Nanobody replacements at the helical face of GvpL/GvpF

The starting design was a nanobody modelled against a largely helical face of the gas vesicle protein GvpL/GvpF from Actinophytocola oryzae. Structures and binding changes alike came from computation, with nothing measured in the lab.

Target sequence: MRPAMLDGLVEVHACLRFDEEEALVAAHDERLSGTRSTYDLVTWRRARSDALLAPVAAAARGQVLLPDRVPTEERRAFLLPHEDVASARAVITALTHLAGVETECTGPLPPVSFVPAPPI

Starting nanobody: QVQLQESGGGLVQPGGSLRLSCAASGRTIRNDAASWFRQAPGKEREFVAVAVKLGSFTFYADSVQGRFTVSRDDAKNTVYLQMNSLKPEDTAVYYCAILTVDSGSSSYEYWGQGTQVTVSA

Predicted starting complex, target first:
């Protein structure tokens, strides 16, 4: 298996963690249909991550969600040209300067999230 | 070996302007992320601004948004910070930092030695 990943593409992970209090307040303010469930908080975090990571996503050839390991986090993998890794990491790192946002960035990594599993 | 040299600091009155430069040598930085940080006496170093190649993206700390402008001249291998409407709380040593494409961490790999900016009434 020799996918296009050998053409200078790599994987970068972004982990955004949000202050729980800010997430609850924002979910309350969005009172669409009146729901206040934990699902509303997940949807809110996803939408906020979409907005914050938009510059990275615009340059990426793809993105996928990764499993959360703790409440209040959003994790994503981005498929990027190797030359864009520093920019992507700098954007993700800079987001930690927003109130209630902590970030972690990992990469460059082999683009394992973007290749099919080999047949067994 | 990679070196970053900041210049353009000095003493200025509140409301004044300064332009900082960060000249890089030993590496072409056009694909790297270039950031400015500052450290006031007795305080932790804080982020000021970043310029990235990606979509010509810039990002600023809230405290400087609208007053500072970061830019790059890739032909000169140099990053700039235009600082307008300066306030006494902008007094700090300003550092240029580079995050390389090859780094495996979120930490900035190369740092300049800093240039002092003093804003006093």
């Amino acid at each position: 298996m020799r996918p296009a990943m050998l053409d200078g593409l790599v994987e970068v992970h972004a982990c955004l963690r949000f202050d729980e209090e800010e997430a609850l307040v924002a979910a309350h303010d969005e009172r669409l249909s009146g729901t206040r469930s934990t699902y509303d908080l997940v949807t809110w975090r996803r939408a906020r991550s979409d907005a914050l990571l938009a510059p990275v996503a615009a340059a990426a050839r793809g993105q996928v969600l990764l499993p959360d390991r703790v409440p209040t986090e959003e994790r994503r993998a981005f498929l990027l040209p190797h030359e864009d890794v520093a920019s992507a990491r700098a954007v993700i790192t800079a987001l930690t300067h927003l109130a209630g946002v902590e970030t972690e960035c990992t990469g460059p990594l082999p683009p394992v999230s973007f290749v099919p599993a080999p047949p067994i | 070996q990679v070196q970053l040299q900041e210049s353009g600091g000095g003493l200025v009155q509140p409301g004044g302007s300064l332009r900082l430069s960060c000249a890089a040598s030993g590496r072409t930085i056009r694909n790297d992320a270039a950031s400015w940080f500052r450290q006031a006496p007795g305080k932790e170093r804080e982020f000021v601004a970043v310029a990235v190649k990606l979509g010509s993206f810039t990002f600023y700390a809230d405290s400087v948004q609208g007053r500072f402008t970061v830019s790059r001249d890739d032909a000169k291998n140099t990053v700039y910070l235009q600082m307008n409407s300066l306030k006494p709380e902008d007094t700090a040593v300003y550092y240029c930092a580079i995050l390389t494409v090859d780094s495996g961490s979120s930490s900035y790999e190369y740092w300049g030695q800093g240039t002092q900016v003093t804003v006093s009434a």

Numbering runs sequentially along each chain, not by an antibody scheme, and all replacements were in the nanobody. Its CDR2 loop supplied much of the nonpolar contact: V52 met target S87, L54 met A59, D84 and S87, F57 met P55 and V91, and F59 met A94 and L98. In CDR3, L99 rested on target R89 and A90, and V101 on H82, E83 and A86. Backbone hydrogen bonds tied CDR2 to S87 and CDR3 to R89, while framework F47 lay against target H97.

The first step replaced A with I at position 33 and V with I at position 101. The predicted interface was plausibly far less stable. A33, in CDR1, had grazed target A86 and A90, near where V101 sat. Both replacements added bulk around A86, so crowding was possible, but the variant could not be placed reliably enough to tell.

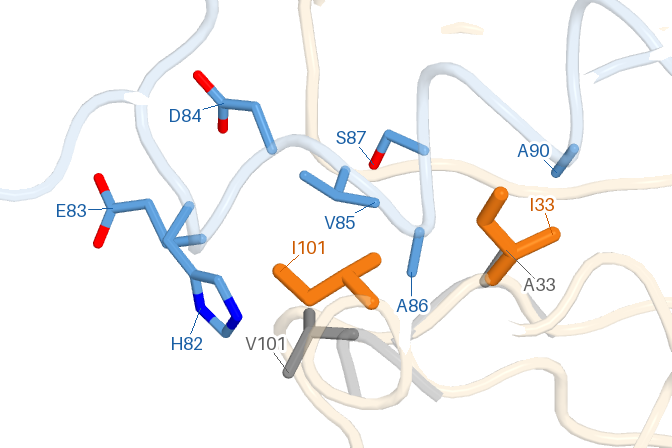
A to I at 33 and V to I at 101, laid onto the earlier pose near target H82, E83, A86 and A90, with old side chains gray, new ones orange and target residues blue. These views use one predicted model apiece and draw its polar contacts as dashes; a bond that most other predictions lack is treated as absent in the text.

Next came V to L at position 52 and D to G at position 102, which appeared to impair predicted binding severely. V52 had leaned on target S87, while D102 only brushed H82. Leucine branches farther from the backbone and glycine loosens a loop, but with no dependable pose neither could be blamed.

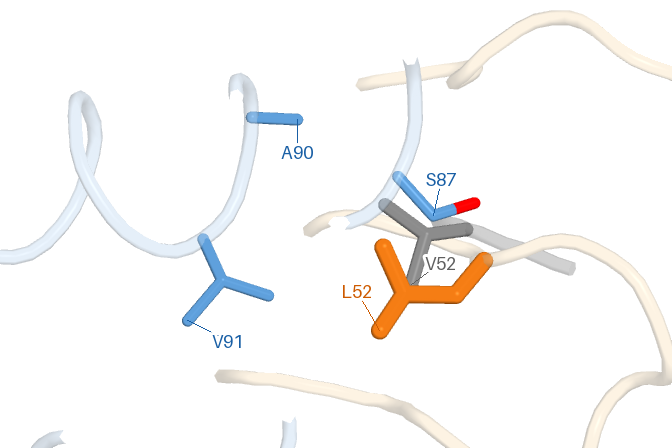
V to L at 52, beside target S87, A90 and V91.

With D to A at position 102 and Y to G at position 108, the design was expected to finish far behind the running best. These CDR3 residues had only skimmed target H82 and A90, respectively. Such light contact did not explain the loss of a credible pose; the side chains may have helped shape the loop.

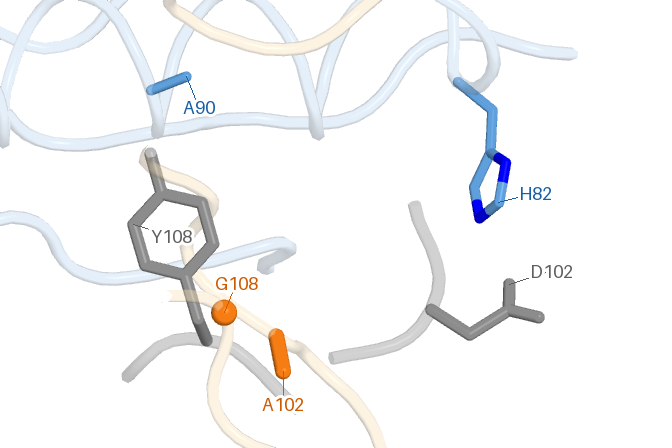
D to A at 102 and Y to G at 108, with target H82 and A90.

After V to Q at position 52 and S to K at position 103, the modelled interface was plausibly much less stable, and its arrangement was uncertain. V52's nonpolar contact with target S87 now fell to a polar amide. S103 had shared a backbone hydrogen bond with target R89, so lysine may have brought like charges together.

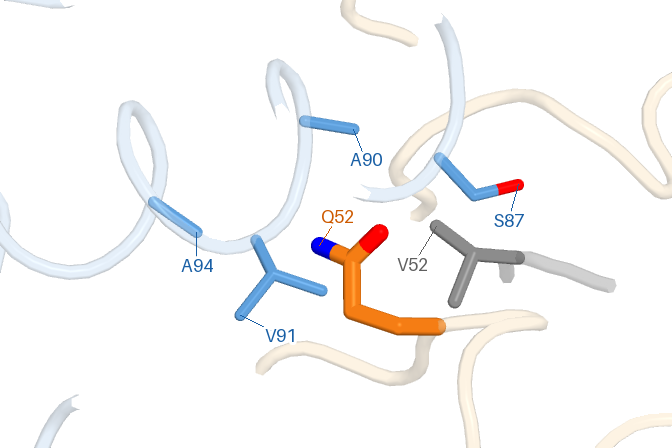
V to Q at 52, near target S87, A90, V91 and A94.

G to L at position 104, with Y to I at position 108, appeared to weaken predicted binding. G104 had lightly touched target loop residue G107, and Y108 target A90. Leucine permits fewer backbone shapes than glycine, which might have strained CDR3, but no trustworthy pose emerged. The starting design remained the running best.

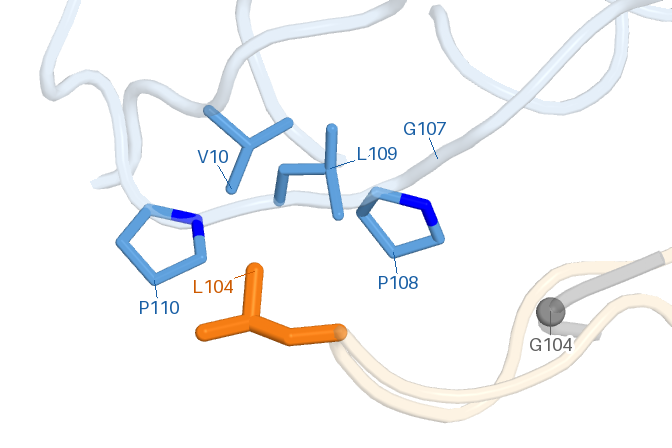
G to L at 104, laid onto the earlier pose beside target G107, P108, L109 and P110.

The sixth step made S to G at position 56 and F to W at position 57, and was predicted to come out ahead of the running best. Position 56 had no lasting contact either way. W57 kept phenylalanine's contacts with target P55 and V91 and also reached A94. Its broader ring plausibly covered more nonpolar surface between the helices, though glycine may have helped the loop turn. Both replacements were carried forward.

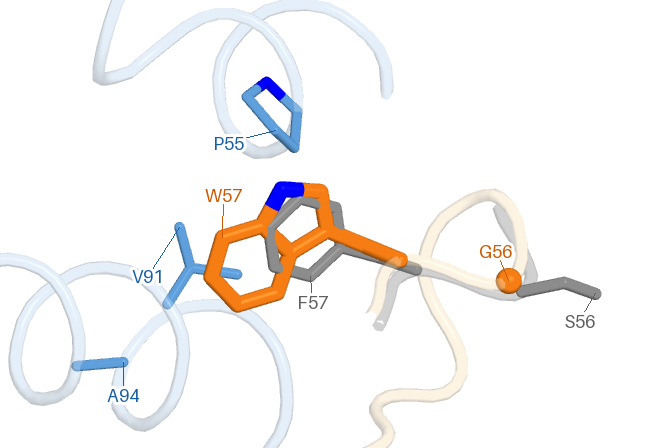
S to G at 56 and F to W at 57, with target P55, V91 and A94.

Following T to H at position 100 and G to Y at position 104, the computed interface was plausibly less stable. H100 gave up threonine's faint contacts with target A86 and R89. Y104 settled against target P108, where glycine had skimmed R89 and G107. Aromatic rings often pair well with proline, but that contact was not enough to save the pair.

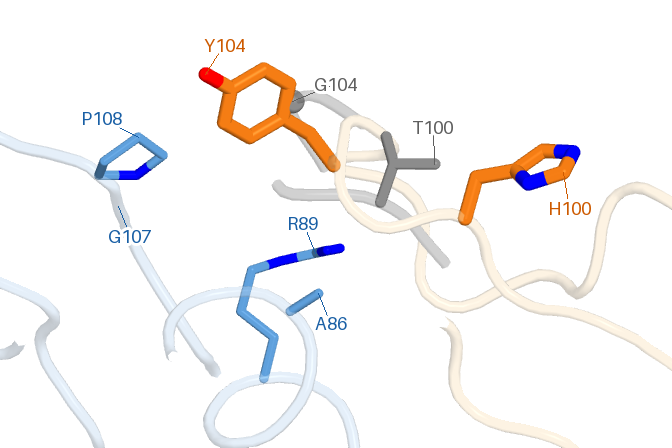
T to H at 100 and G to Y at 104, with target A86, R89, G107 and P108.

S to V at position 105 and Y to N at position 108 appeared to impair modelled binding. S105's backbone hydrogen bond with target R89 gave way to a glancing contact between valine and P108, and N108 lost tyrosine's light touch on A90. The missing bond may have mattered, though it was not tested alone.

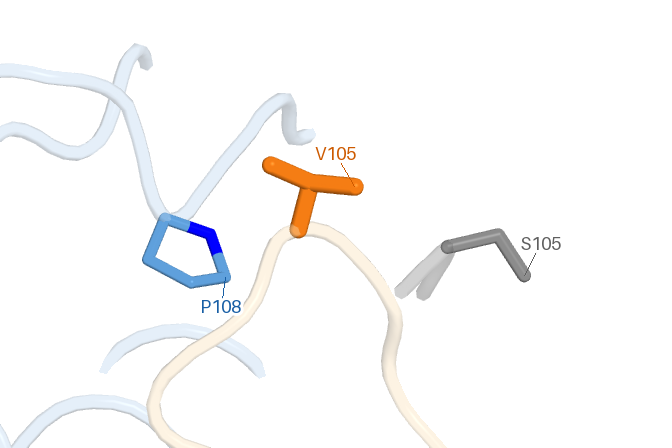
S to V at 105 near target P108, with the old binder laid onto the new pose.

A design with F to L at position 59 and S to D at position 105 was expected to beat the running best. L59 kept target L98 but let go of A94. D105 lost the backbone bond to R89 and found no regular partner, and nanobody K53 lost its bond to S87. Elsewhere, nanobody F37 gained target H97, V52 gained A90 and L54 gained V56. The benefit may thus have come from a resettled interface, or from the acid's general attraction to R89. Both replacements were kept.

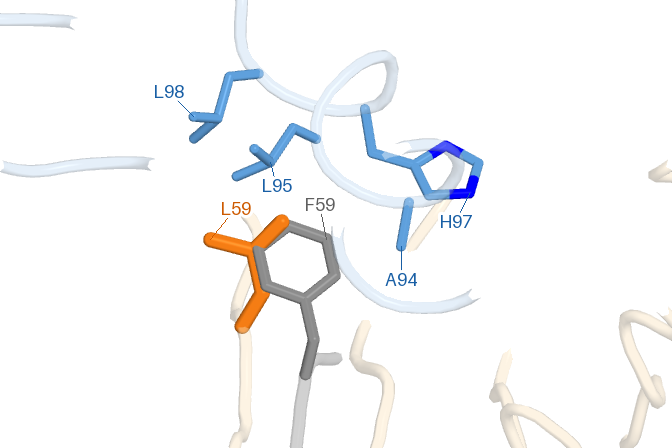
F to L at 59, beside target A94, L95, H97 and L98.

With N to R at position 31 and V to P at position 101, the predicted interface was plausibly far less stable. In CDR1, R31 brushed target E83 where asparagine had brushed A86 and S87, without forming a salt bridge. V101 had by now covered target A86, R89 and A90, whereas proline held only A86. Nanobody L54 also lost V56 and A88, suggesting a looser fit beyond the replaced sites.

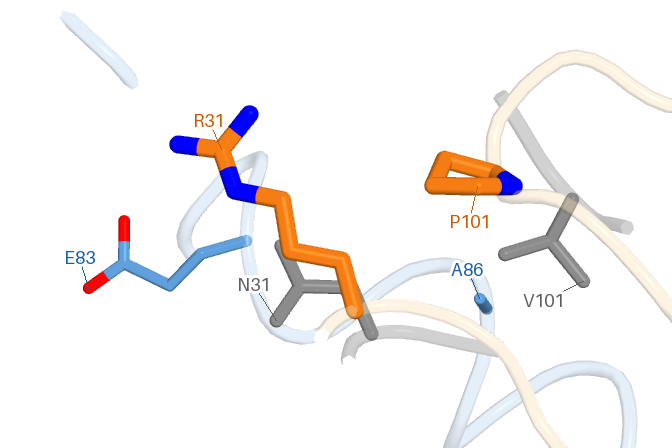
N to R at 31 and V to P at 101 near target E83 and A86, with the old binder laid onto the new pose.

L to F at position 59 and Y to F at position 108 appeared to reduce computed binding. F59 reached target A94 and H97 as well as L98, and nanobody K53 regained its bond to S87. However, Y108 had come to lie against target H97 and hydrogen-bond to it, and F108, lacking the hydroxyl, did neither. The contacts that F37, V52 and L54 had gained in the ninth step also vanished. The hydroxyl was a plausible cause, though not an isolated one.

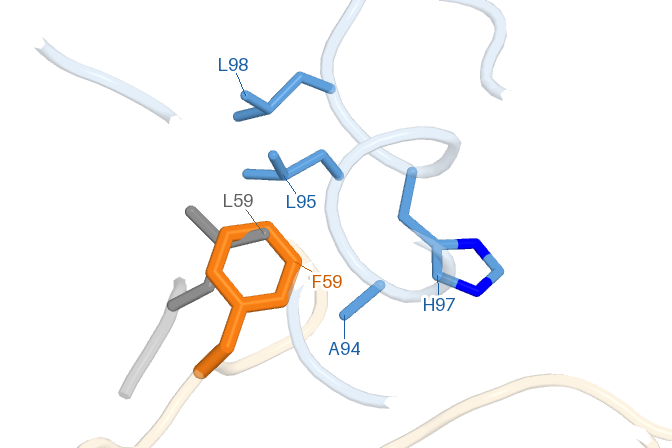
L to F at 59, with target A94, L95, H97 and L98.

The twelfth step, L to I at position 54 with V to P at position 101, was predicted to finish about level with the running best. I54 kept target A59, D84 and S87 but lost V56, A88 and V91, and P101 again held only A86. A backbone bond from I54 to S87 may have compensated, along with nanobody K53 bonding to S87 and forming a salt bridge with D84. Proline was therefore tolerable here, casting suspicion on R31 in the tenth step. Neither replacement was kept.

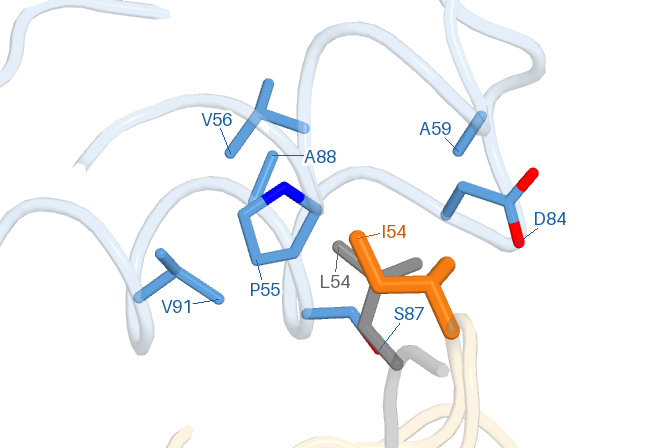
L to I at 54, among target P55, V56, A59, D84, S87, A88 and V91.

After S to M at position 106 and Y to G at position 108, the modelled interface was plausibly much less stable. S106 had hydrogen-bonded to target R89 and rested on T93, while Y108 had bonded to H97. Neither new residue stayed in contact, and nanobody L54 lost V91. Removing polar anchors toward both ends of the helix probably loosened CDR3's hold.

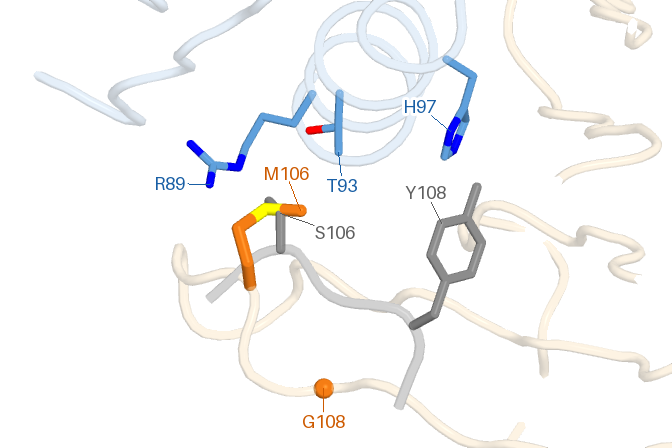
S to M at 106 and Y to G at 108, with target R89, T93 and H97.

V to F at position 52 and L to F at position 59 appeared to improve predicted binding. The pose shifted. F52 covered target V91 and A94, where valine had met S87, A90 and V91, and F59 moved from L98 to L52, P55 and L95. Nanobody W57 gave up V91 and A94, and L54 gave up V56, but F47 took up L98, D32 reached A90 and R30 hydrogen-bonded to S87. The new rings plausibly filled the nonpolar surface between the helices more fully. Since F59 had also featured in a losing pair, its value may have depended on its companions. Both were carried forward.

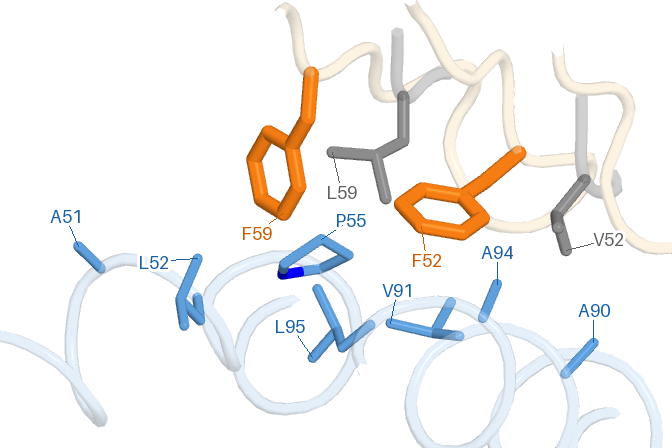
V to F at 52 and L to F at 59, with target L52, P55, V91, A94 and L95.

With L to S at position 99 and V to F at position 101, the variant was expected to fall far behind the running best. L99 had covered target A90, T93 and A94, and V101 had covered A86, R89 and A90. Serine offered little nonpolar surface and phenylalanine may have been too large, although no reliable pose was available to confirm either.

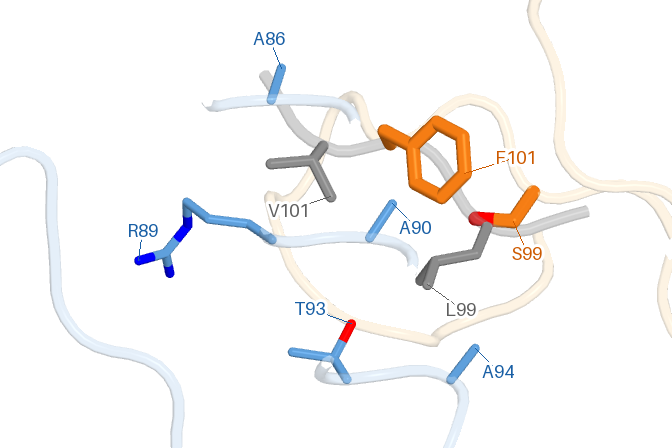
L to S at 99 and V to F at 101, along target A86, R89, A90, T93 and A94.

Following F to M at position 52 and F to V at position 59, the computed interface was plausibly far less stable, with no convincing placement. The rings had covered target V91 and A94, and L52, P55 and L95, respectively. Flexible methionine and short valine remained hydrophobic, which suggested that size and shape mattered too.

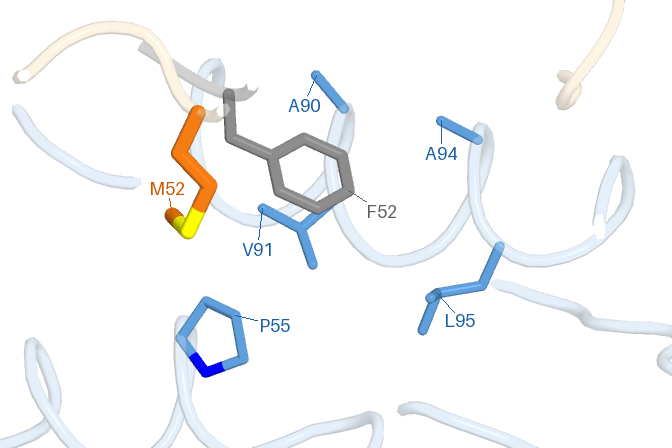
F to M at 52, laid onto the earlier pose near target P55, A90, V91, A94 and L95.

The best design overall came from the fourteenth step, with a confidently modelled interface and predicted binding far better than the start's. It carried F52, G56, W57 and D105, with position 59 back at its original phenylalanine.

Final nanobody: QVQLQESGGGLVQPGGSLRLSCAASGRTIRNDAASWFRQAPGKEREFVAVAFKLGGWTFYADSVQGRFTVSRDDAKNTVYLQMNSLKPEDTAVYYCAILTVDSGDSSYEYWGQGTQVTVSA

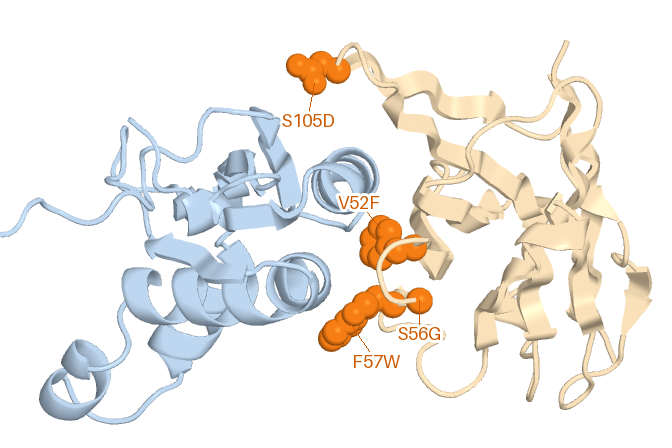
The whole final complex, with the target pale blue, the nanobody pale orange and side chains that differ from the start as orange spheres.

The predictions favored broad nonpolar coverage of the target's two helical stretches. In the final design, aromatic F52 covered target V91 and A94, W57 covered A54 and P55, and F59 covered L52, P55 and L95. L54 lay against target A59, S87, A88 and V91, and framework F37 and F47 met H97, with F47 also reaching L98. In CDR3, medium-sized aliphatic side chains, L99 and V101, suited the alanine-rich run from target A86 to A94. Polar partners completed the site: D105 now formed a salt bridge with target R89, E109 hydrogen-bonded to H97, and R30 to S87.

The predictions disfavored giving up the rings at nanobody positions 52 and 59 together, enlarging V101, making L99 small and polar, and replacing D102, G104, S106 or Y108. Every variant lacking Y108 fared worse, even when its contact had been faint. Because all replacements came in pairs, these preferences were firmer for the combinations than for any single residue.